# Rewriting a Nanobody Against a DUF1330 Domain Protein

F94 is the residue to notice first on this target: an exposed aromatic ring on a strand, with nonpolar V59 and the small residue S63 nearby on a helix. The target is a DUF1330 domain-containing protein from Streptomyces palmae. Around F94, the site also offers acidic E51, basic R57 and R80, and loops whose backbone can take part in hydrogen bonds.

The binder is a nanobody, numbered here sequentially along its chain. Everything below, structures and outcomes alike, is computed; nothing was measured in an assay.

Target sequence: MADLPPGAHPRRDRGLRPPGPLRDHPPHHHAPDRRREDLTVMSAYVIAEAELTGDPRVVADYSAKLVSTIEPHGGRYLVRGAPWQVLEGESKAFTGVIEFPTPQAARRWYESPAYQEILPLRARNTRGTIMIFEGVSAP

Starting binder sequence: EVKLVESGGGLVQPGGSLRLSCAASGSILRLNYMGWYRQTPGKQRDLVADIKSNGNTKYGDSVKGRFTISRDNTKNTVYLQMNSLKPEDTAVYYCYGLNSELELYWGQGTQVTVSS

In silico complex, binder last:
Amino acid sequence: MADLPPGAHPRRDRGLRPPGPLRDHPPHHHAPDRRREDLTVMSAYVIAEAELTGDPRVVADYSAKLVSTIEPHGGRYLVRGAPWQVLEGESKAFTGVIEFPTPQAARRWYESPAYQEILPLRARNTRGTIMIFEGVSAP
Amino acid sequence: EVKLVESGGGLVQPGGSLRLSCAASGSILRLNYMGWYRQTPGKQRDLVADIKSNGNTKYGDSVKGRFTISRDNTKNTVYLQMNSLKPEDTAVYYCYGLNSELELYWGQGTQVTVSS
């Protein structure tokens, strides 16, 4: 029971560097944090929950092919698995959270030929939801 | 490495009972689903039963009411009680496990033969 990952932690980068070298300027020319402004770009999140209804072989094949469809659109998995703990109510067996740079990137991934080719493997063998959320602004 | 080890297969008369066991061992992991498929010669594997880590079960239509699946999460072990066995239940029974990353594991299979 304790082998599930802890609850999801967004993987947000906070480190960026100031612009190029200063020729004649004092060391106080650093912008207050251009890197923080870059990190405040709102991301999008595809959140999926599913139960197996069909053939686990077909769902495993989908899973093996899925990551390669996501990366060209700037996506990366943040959560993949069952809940570490269900605190209230009932959950589906599998949860996925995929971060994309924008909601439009997430939609382009979903509609892409590469994903559409494998989509039936999931859709015919699971029951659940897949949704795009816009993230909140980072401070 | 994950390994699934089945036991309990054998020869039984029609109307008889058998109990299969399948224990998962290896790297620390959690199997969200454990269960059995069965295969007769020349056919694809068909679902017999599976059970989620929360205890929810699913049965193939031909075995519902006769077979009962259960699991012991502390031992990573799944059990199949097979009652009222019929000649049509003769098959190789394969244990399967599906982990939280949708990786699929199979046992080597155990023969069940229902014959007078």

In the starting model, binder residues N32, Y33, L98 and L102 all touch F94. Binder K52 forms a salt bridge with E51, K58 hydrogen-bonds to the backbone of T53, and L104 sits against P56, R57 and A60. Each step below edits the best design so far, called the parent sequence, and is compared with it.

Step 1. The edit is I28F, in CDR1. From what the model says, I28F likely has no real effect on binding, so the parent sequence stays as it was. Neither the isoleucine nor the larger, aromatic phenylalanine holds a steady contact with the target, which probably explains the flat result. Elsewhere, binder Y33 loses a hydrogen bond to E51 and K52 rests less closely on that same residue, with no clear predicted cost.

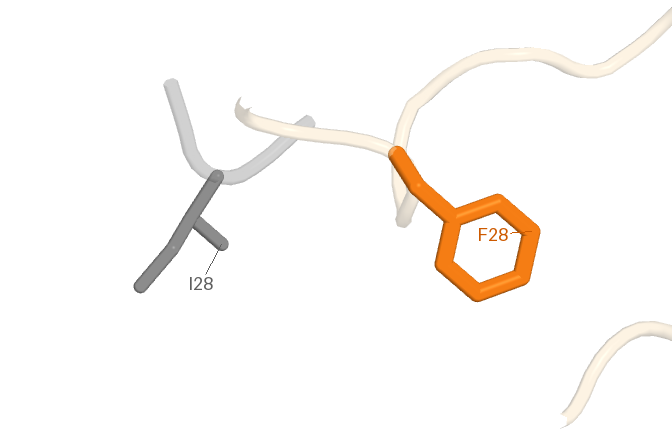
Close-up of I28F, with the old side chain in gray and the new one in orange, the old binder laid onto the new pose, and no target residue (blue in these close-ups) near enough to be drawn. Dashes in these pictures mark polar contacts in a single prediction; the text goes by what most predictions agree on, which may be fewer bonds.

Step 2. The edit is K58R, in CDR2. Adding K58R to the binder should make binding tighter, and it is carried forward. The lysine side chain hydrogen-bonds to the backbone of target T53. The arginine keeps that bond, adds one to the backbone of G54, and lies against L52. A likely reason is that arginine's head group can form more hydrogen bonds than lysine's single amine. Binder K52 also picks up a hydrogen bond to the backbone of S91.

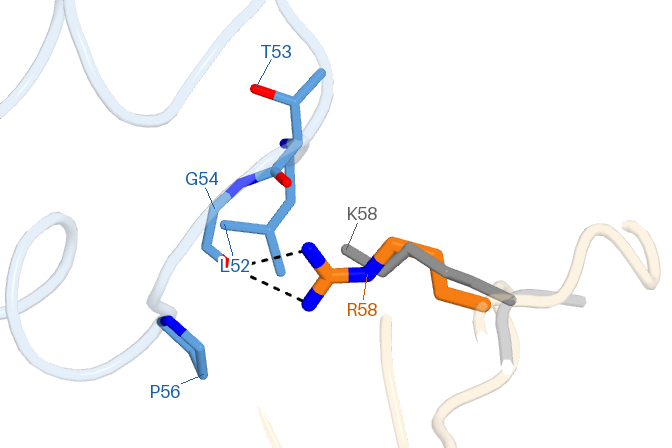
Close-up of K58R with target residues L52, T53, G54 and P56.

Step 3. The edit is L104S, late in CDR3. Against the target, the L104S variant is predicted to perform worse than the parent sequence, so leucine stays. In the parent, L104 covers P56, R57 and A60; the serine only grazes A60. Serine is small and polar, so it probably cannot replace the nonpolar contact that leucine provides. Binder K52 also loses its salt bridge with E51 and its hydrogen bond at S91, which may add to the cost.

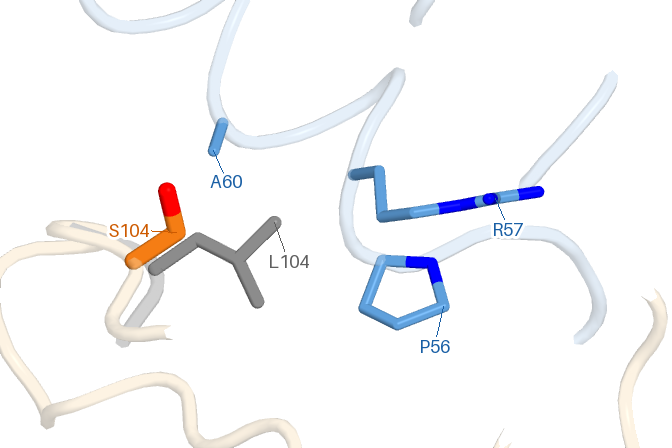
Close-up of L104S with target residues P56, R57 and A60.

Step 4. The edit is D50M, at the start of CDR2. From what the model says, D50M likely diminishes binding, and it is dropped. The direct contacts don't explain this, since D50 has only a marginal contact with target L52 and the methionine has no steady one. The visible changes are at other binder positions: K52 loses its contacts with S91 and A93, and R58 no longer rests on L52. Removing a negative charge close in sequence to these basic residues may unsettle them, though that is only a guess.

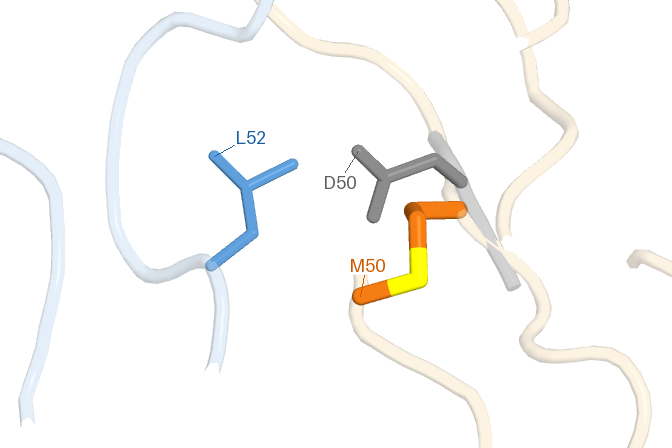
Close-up of D50M with target residue L52.

Step 5. The edit is R30I, in CDR1. Adding R30I to the binder should make binding no different, and the parent sequence keeps its arginine. R30 makes only a fleeting contact with target P83, and the isoleucine makes no steady contact at all. The swap removes a positive charge, but with so little contact to lose, a flat result is unsurprising.

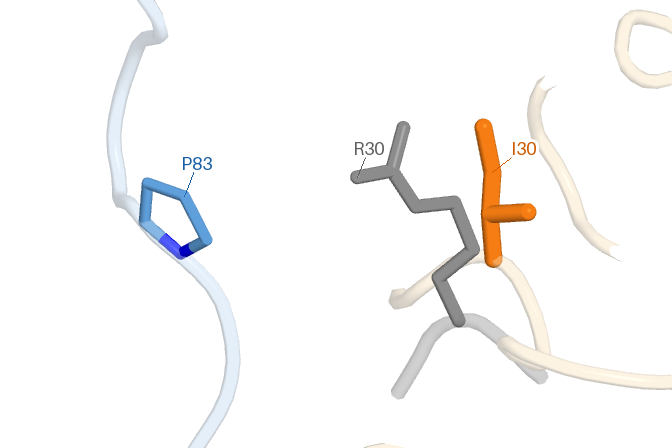
Close-up of R30I with target residue P83.

Step 6. The edits are Y33L/K52V/R58L/L104V, one in CDR1, two in CDR2 and one in CDR3. Against the target, this variant is predicted to perform far worse than the parent sequence, and all four are dropped. In the parent, Y33 and R58 hydrogen-bond to target backbone and K52 bridges to E51, while L104 supplies nonpolar contact. The variant has no reliably modelled pose, so its new contacts cannot be read. Three of the edits replace polar or charged side chains with aliphatic ones that cannot hydrogen-bond, which probably hurts, but the share of each edit is unknown.

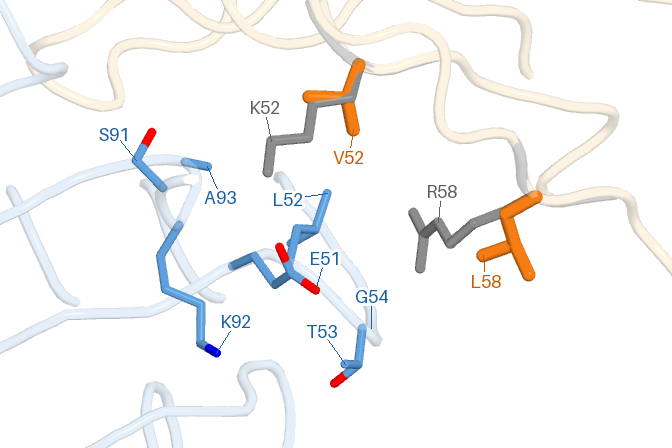
Close-up of K52V and R58L, the variant laid onto the earlier design's pose, with target residues E51, L52, T53, G54, S91, K92 and A93.

Step 7. The edit is E101I, in CDR3. From what the model says, E101I likely enhances binding, and it is carried forward. The backbone of residue 101 hydrogen-bonds to target S63 before and after, so that link doesn't depend on the side chain. What changes is that the isoleucine settles against R80, and binder N32 now touches A93. An uncharged, nonpolar side chain is probably easier to bury here than glutamate.

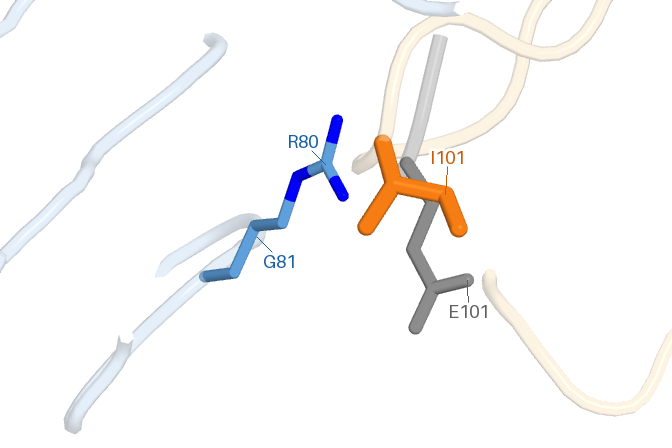
Close-up of E101I with target residues R80 and G81.

Step 8. The edit is L102M, next door in CDR3. Adding L102M to the binder should make binding tighter, and methionine joins the parent sequence. The leucine touches target S63 and F94; the methionine touches both and also reaches V59 and Y62. Its longer, flexible, still nonpolar chain probably accounts for the wider coverage. Binder L98 also gains contact with V59, and Y33 regains its hydrogen bond to E51.

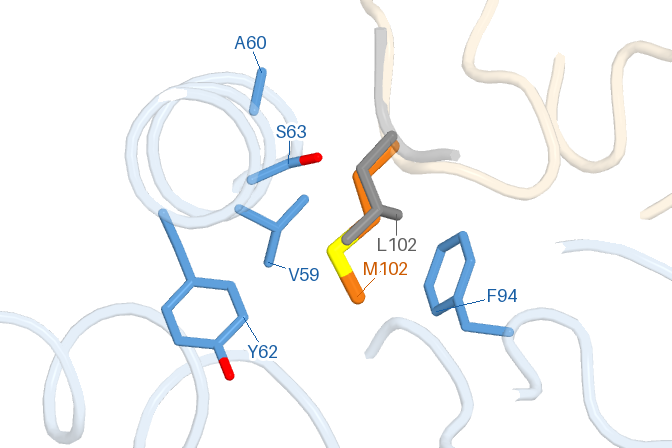
Close-up of L102M with target residues V59, A60, Y62, S63 and F94.

Step 9. The edits are L29Y/N32Q/K52S/N54K, two in CDR1 and two in CDR2. Against the target, this variant is predicted to perform better than the parent sequence, and all four are carried forward. Y29 gains contact with target M1. Q32 keeps the hydrogen bond to the backbone of A93 and adds contact with F94. S52 gives up the salt bridge with E51, while K54 gains a hydrogen bond to the backbone of S91. The longer side chains at 32 and 54 may help by reaching further, but the edits arrive together and none can be credited alone.

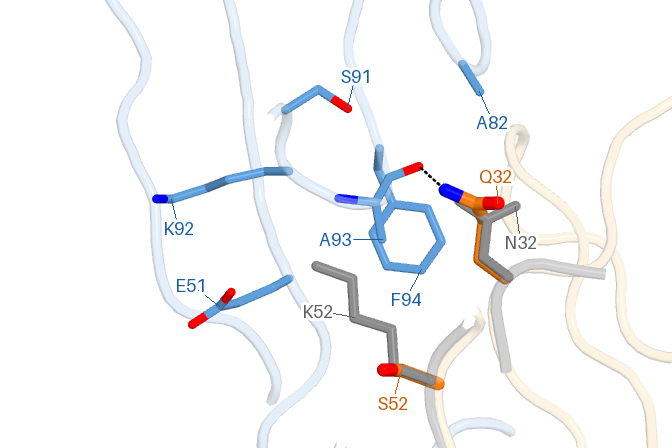
Close-up of N32Q and K52S with target residues E51, A82, S91, K92, A93 and F94.

Step 10. The edit is Q32E, in CDR1. From what the model says, Q32E likely has no real effect on binding, so glutamine stays. That is a little surprising: the glutamate still touches target A93 but loses the hydrogen bond to its backbone and the contact with F94. The two side chains are similar in size and differ in charge, and the contacts alone don't show what offsets the losses.

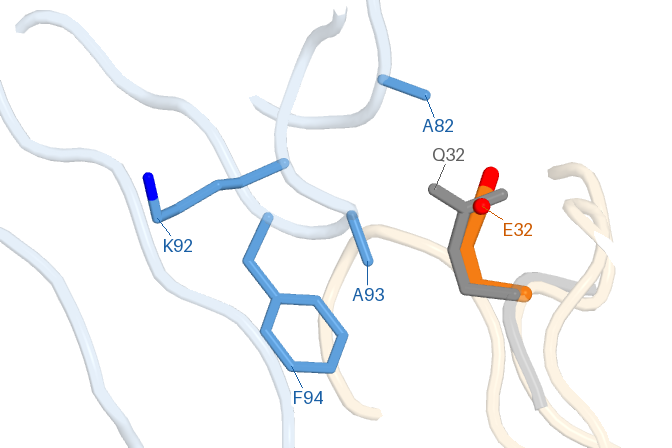
Close-up of Q32E with target residues A82, K92, A93 and F94.

Step 11. The edit is Y96F, in CDR3. Adding Y96F to the binder should make binding no different, and tyrosine stays. Both aromatic rings lie against target P56. The edit removes only a hydroxyl, which has no recorded hydrogen bond to the target, so there is probably little to lose.

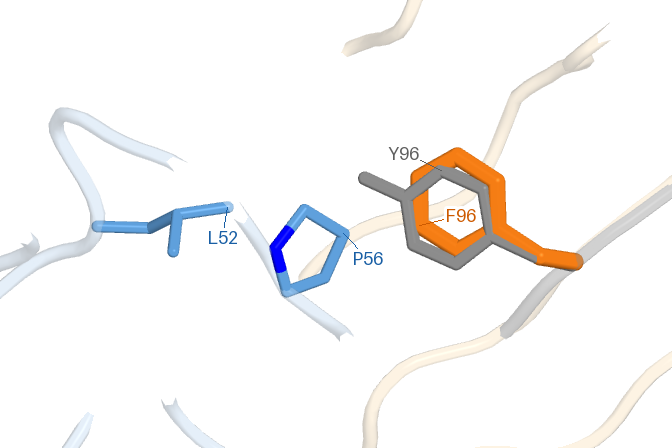
Close-up of Y96F with target residues L52 and P56.

Step 12. The edit is M102W, in CDR3. Against the target, the M102W variant is predicted to perform worse than the parent sequence, so methionine stays. The tryptophan actually touches more of the target, keeping V59, Y62, S63 and F94 and adding A50, R122 and T126. Meanwhile, binder Q32 loses its contacts with A93 and F94 and moves to A82. The likely reason is sheer bulk: the larger ring system seems to gain surface at a neighbor's expense.

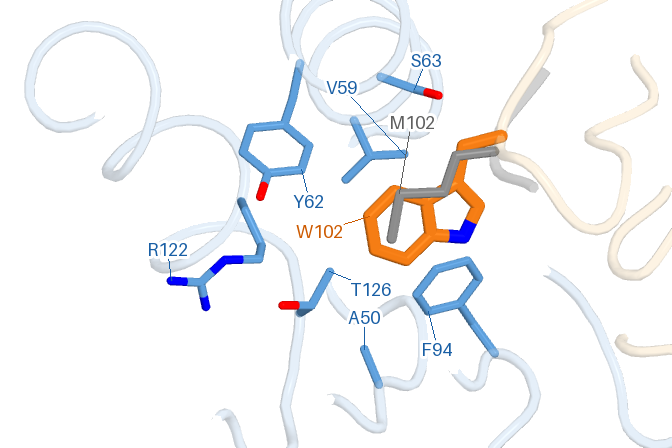
Close-up of M102W with target residues A50, V59, Y62, S63, F94, R122 and T126.

Step 13. The edits are R30Q/R58K/N99F/I101T, spread over all three CDRs. From what the model says, this combination likely diminishes binding, and it is dropped. K58 keeps a hydrogen bond to the backbone of target G54 but loses those to T53 and the contact with L52. T101 keeps its backbone bond to S63 and its contact with R80 but lets go of M1. Q30 gains a bond to the backbone of A82, and F99 is as marginal at F94 as N99 was. Binder K54 even gains a salt bridge with E51. Shorter, less nonpolar side chains at 58 and 101 may contribute to the loss, but the step cannot separate them.

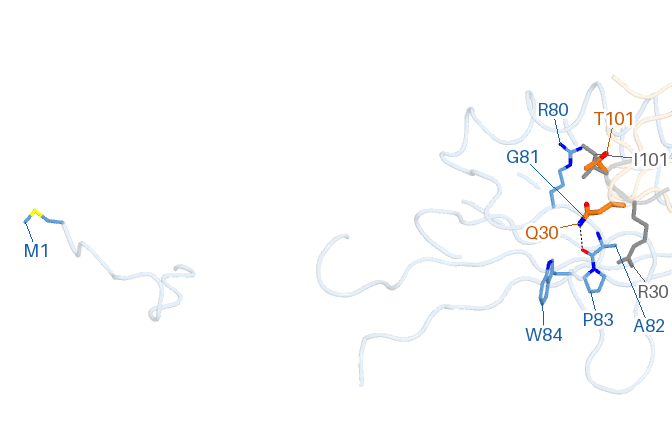
Close-up of I101T and R30Q with target residues M1, R80, G81, A82, P83 and W84.

Step 14. The edits are Y29G/Y33S/I101S/M102S, two in CDR1 and two in CDR3. Adding them to the binder should make binding much weaker, and all four are dropped. Y33 loses its hydrogen bond to the backbone of L52 and its contacts with A93 and F94. S102 merely brushes the helix where M102 covered V59, Y62, S63 and F94, and G29 no longer reaches M1. The whole pose shifts, though the backbone bond from 101 to S63 survives. Losing so much side-chain bulk at once is the probable cause, with no single edit to blame.

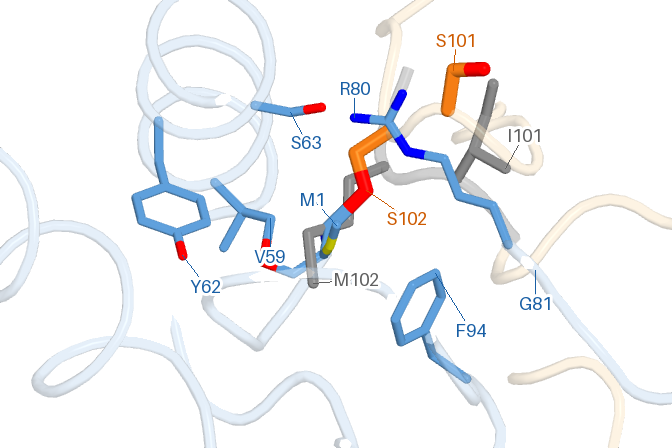
Close-up of M102S and I101S with target residues M1, V59, Y62, S63, R80, G81 and F94.

Step 15. The edits are Y29F/Y33W/R58L/N99V, again across all three CDRs. Against the target, this variant is predicted to perform far worse than the parent sequence, and it is dropped. No trustworthy pose emerges, so only the parent's contacts can be discussed. There, Y33 and R58 both hydrogen-bond to target backbone, R58 at T53 and G54. Leucine cannot form those side-chain bonds, a plausible part of the loss, but the four edits remain entangled.

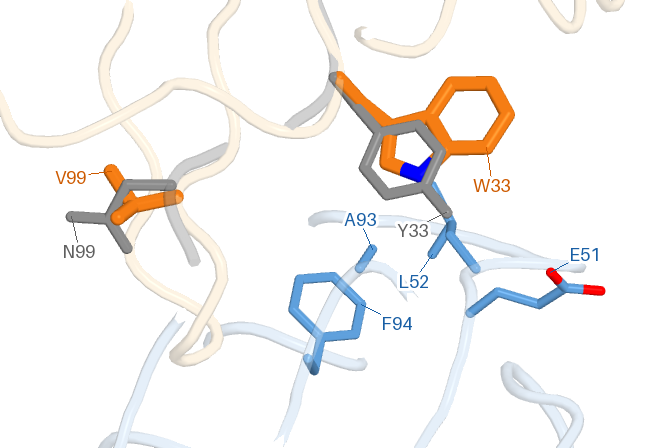
Close-up of Y33W and N99V, the variant laid onto the earlier design's pose, with target residues E51, L52, A93 and F94.

Step 16. The edit is Y29R, in CDR1. From what the model says, Y29R likely has no real effect on binding, so tyrosine stays. The arginine gives up the contact with target M1 and comes only marginally near R80, while binder M102 loses touch with Y62. Two positive charges have little reason to attract, so the weak contact with R80 makes sense; the flat outcome suggests that the M1 contact matters little.

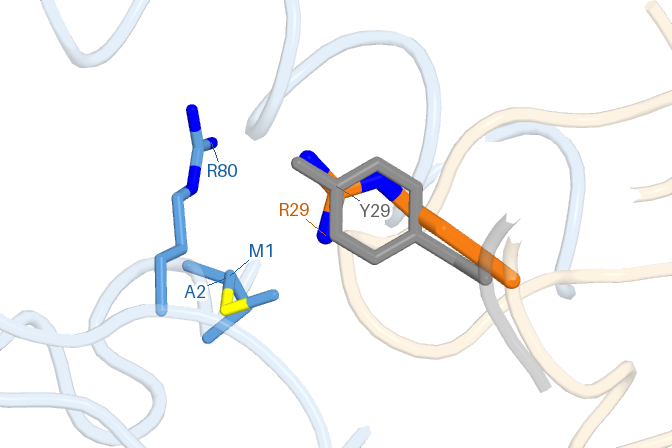
Close-up of Y29R with target residues M1, A2 and R80.

The best design overall is the parent sequence left standing after step 9. It carries L29Y, N32Q, K52S, N54K, K58R, E101I and L102M, and is predicted to bind far better than the starting design.

Final binder sequence: EVKLVESGGGLVQPGGSLRLSCAASGSIYRLQYMGWYRQTPGKQRDLVADISSKGNTRYGDSVKGRFTISRDNTKNTVYLQMNSLKPEDTAVYYCYGLNSIMELYWGQGTQVTVSS

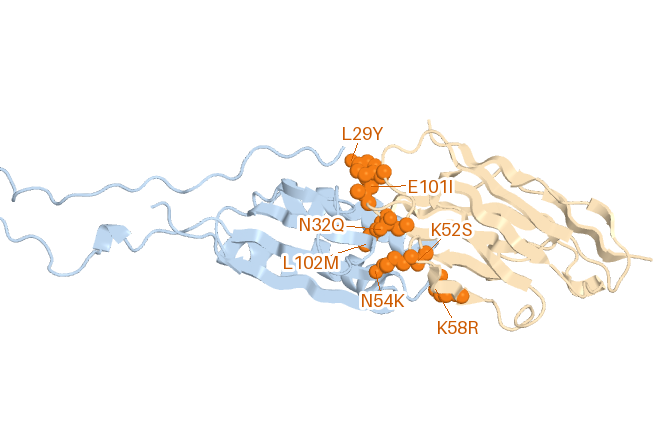
The whole final complex, with the target in pale blue, the binder in pale orange, and the side chains that differ from the start as orange spheres.

What does this target want from a binder? The predictions favor a nonpolar CDR3 against the helix and F94. Position 104 wants leucine, since serine alone costs binding. Position 102 favors methionine, which does better than leucine and better than bulky tryptophan. Position 101 prefers isoleucine to glutamate, while its backbone holds S63 in every readable pose.

The loops want side chains that hydrogen-bond to backbone. Arginine at 58 beats lysine, and leucine there appears only in combinations that fail badly. Tyrosine at 33 looks important, because leucine, serine and tryptophan all appear in much weaker variants, though never alone. Aspartate at 50 is worth keeping even though its contacts don't say why. Lysine at 54 with serine at 52 belongs to a successful set, but neither is proven separately.

Positions 28, 29, 30, 32 and 96 each tolerate the single swap tried there. The things to avoid are small polar residues in the nonpolar patch, excess bulk at 102, and several simultaneous changes to the residues that hold the interface.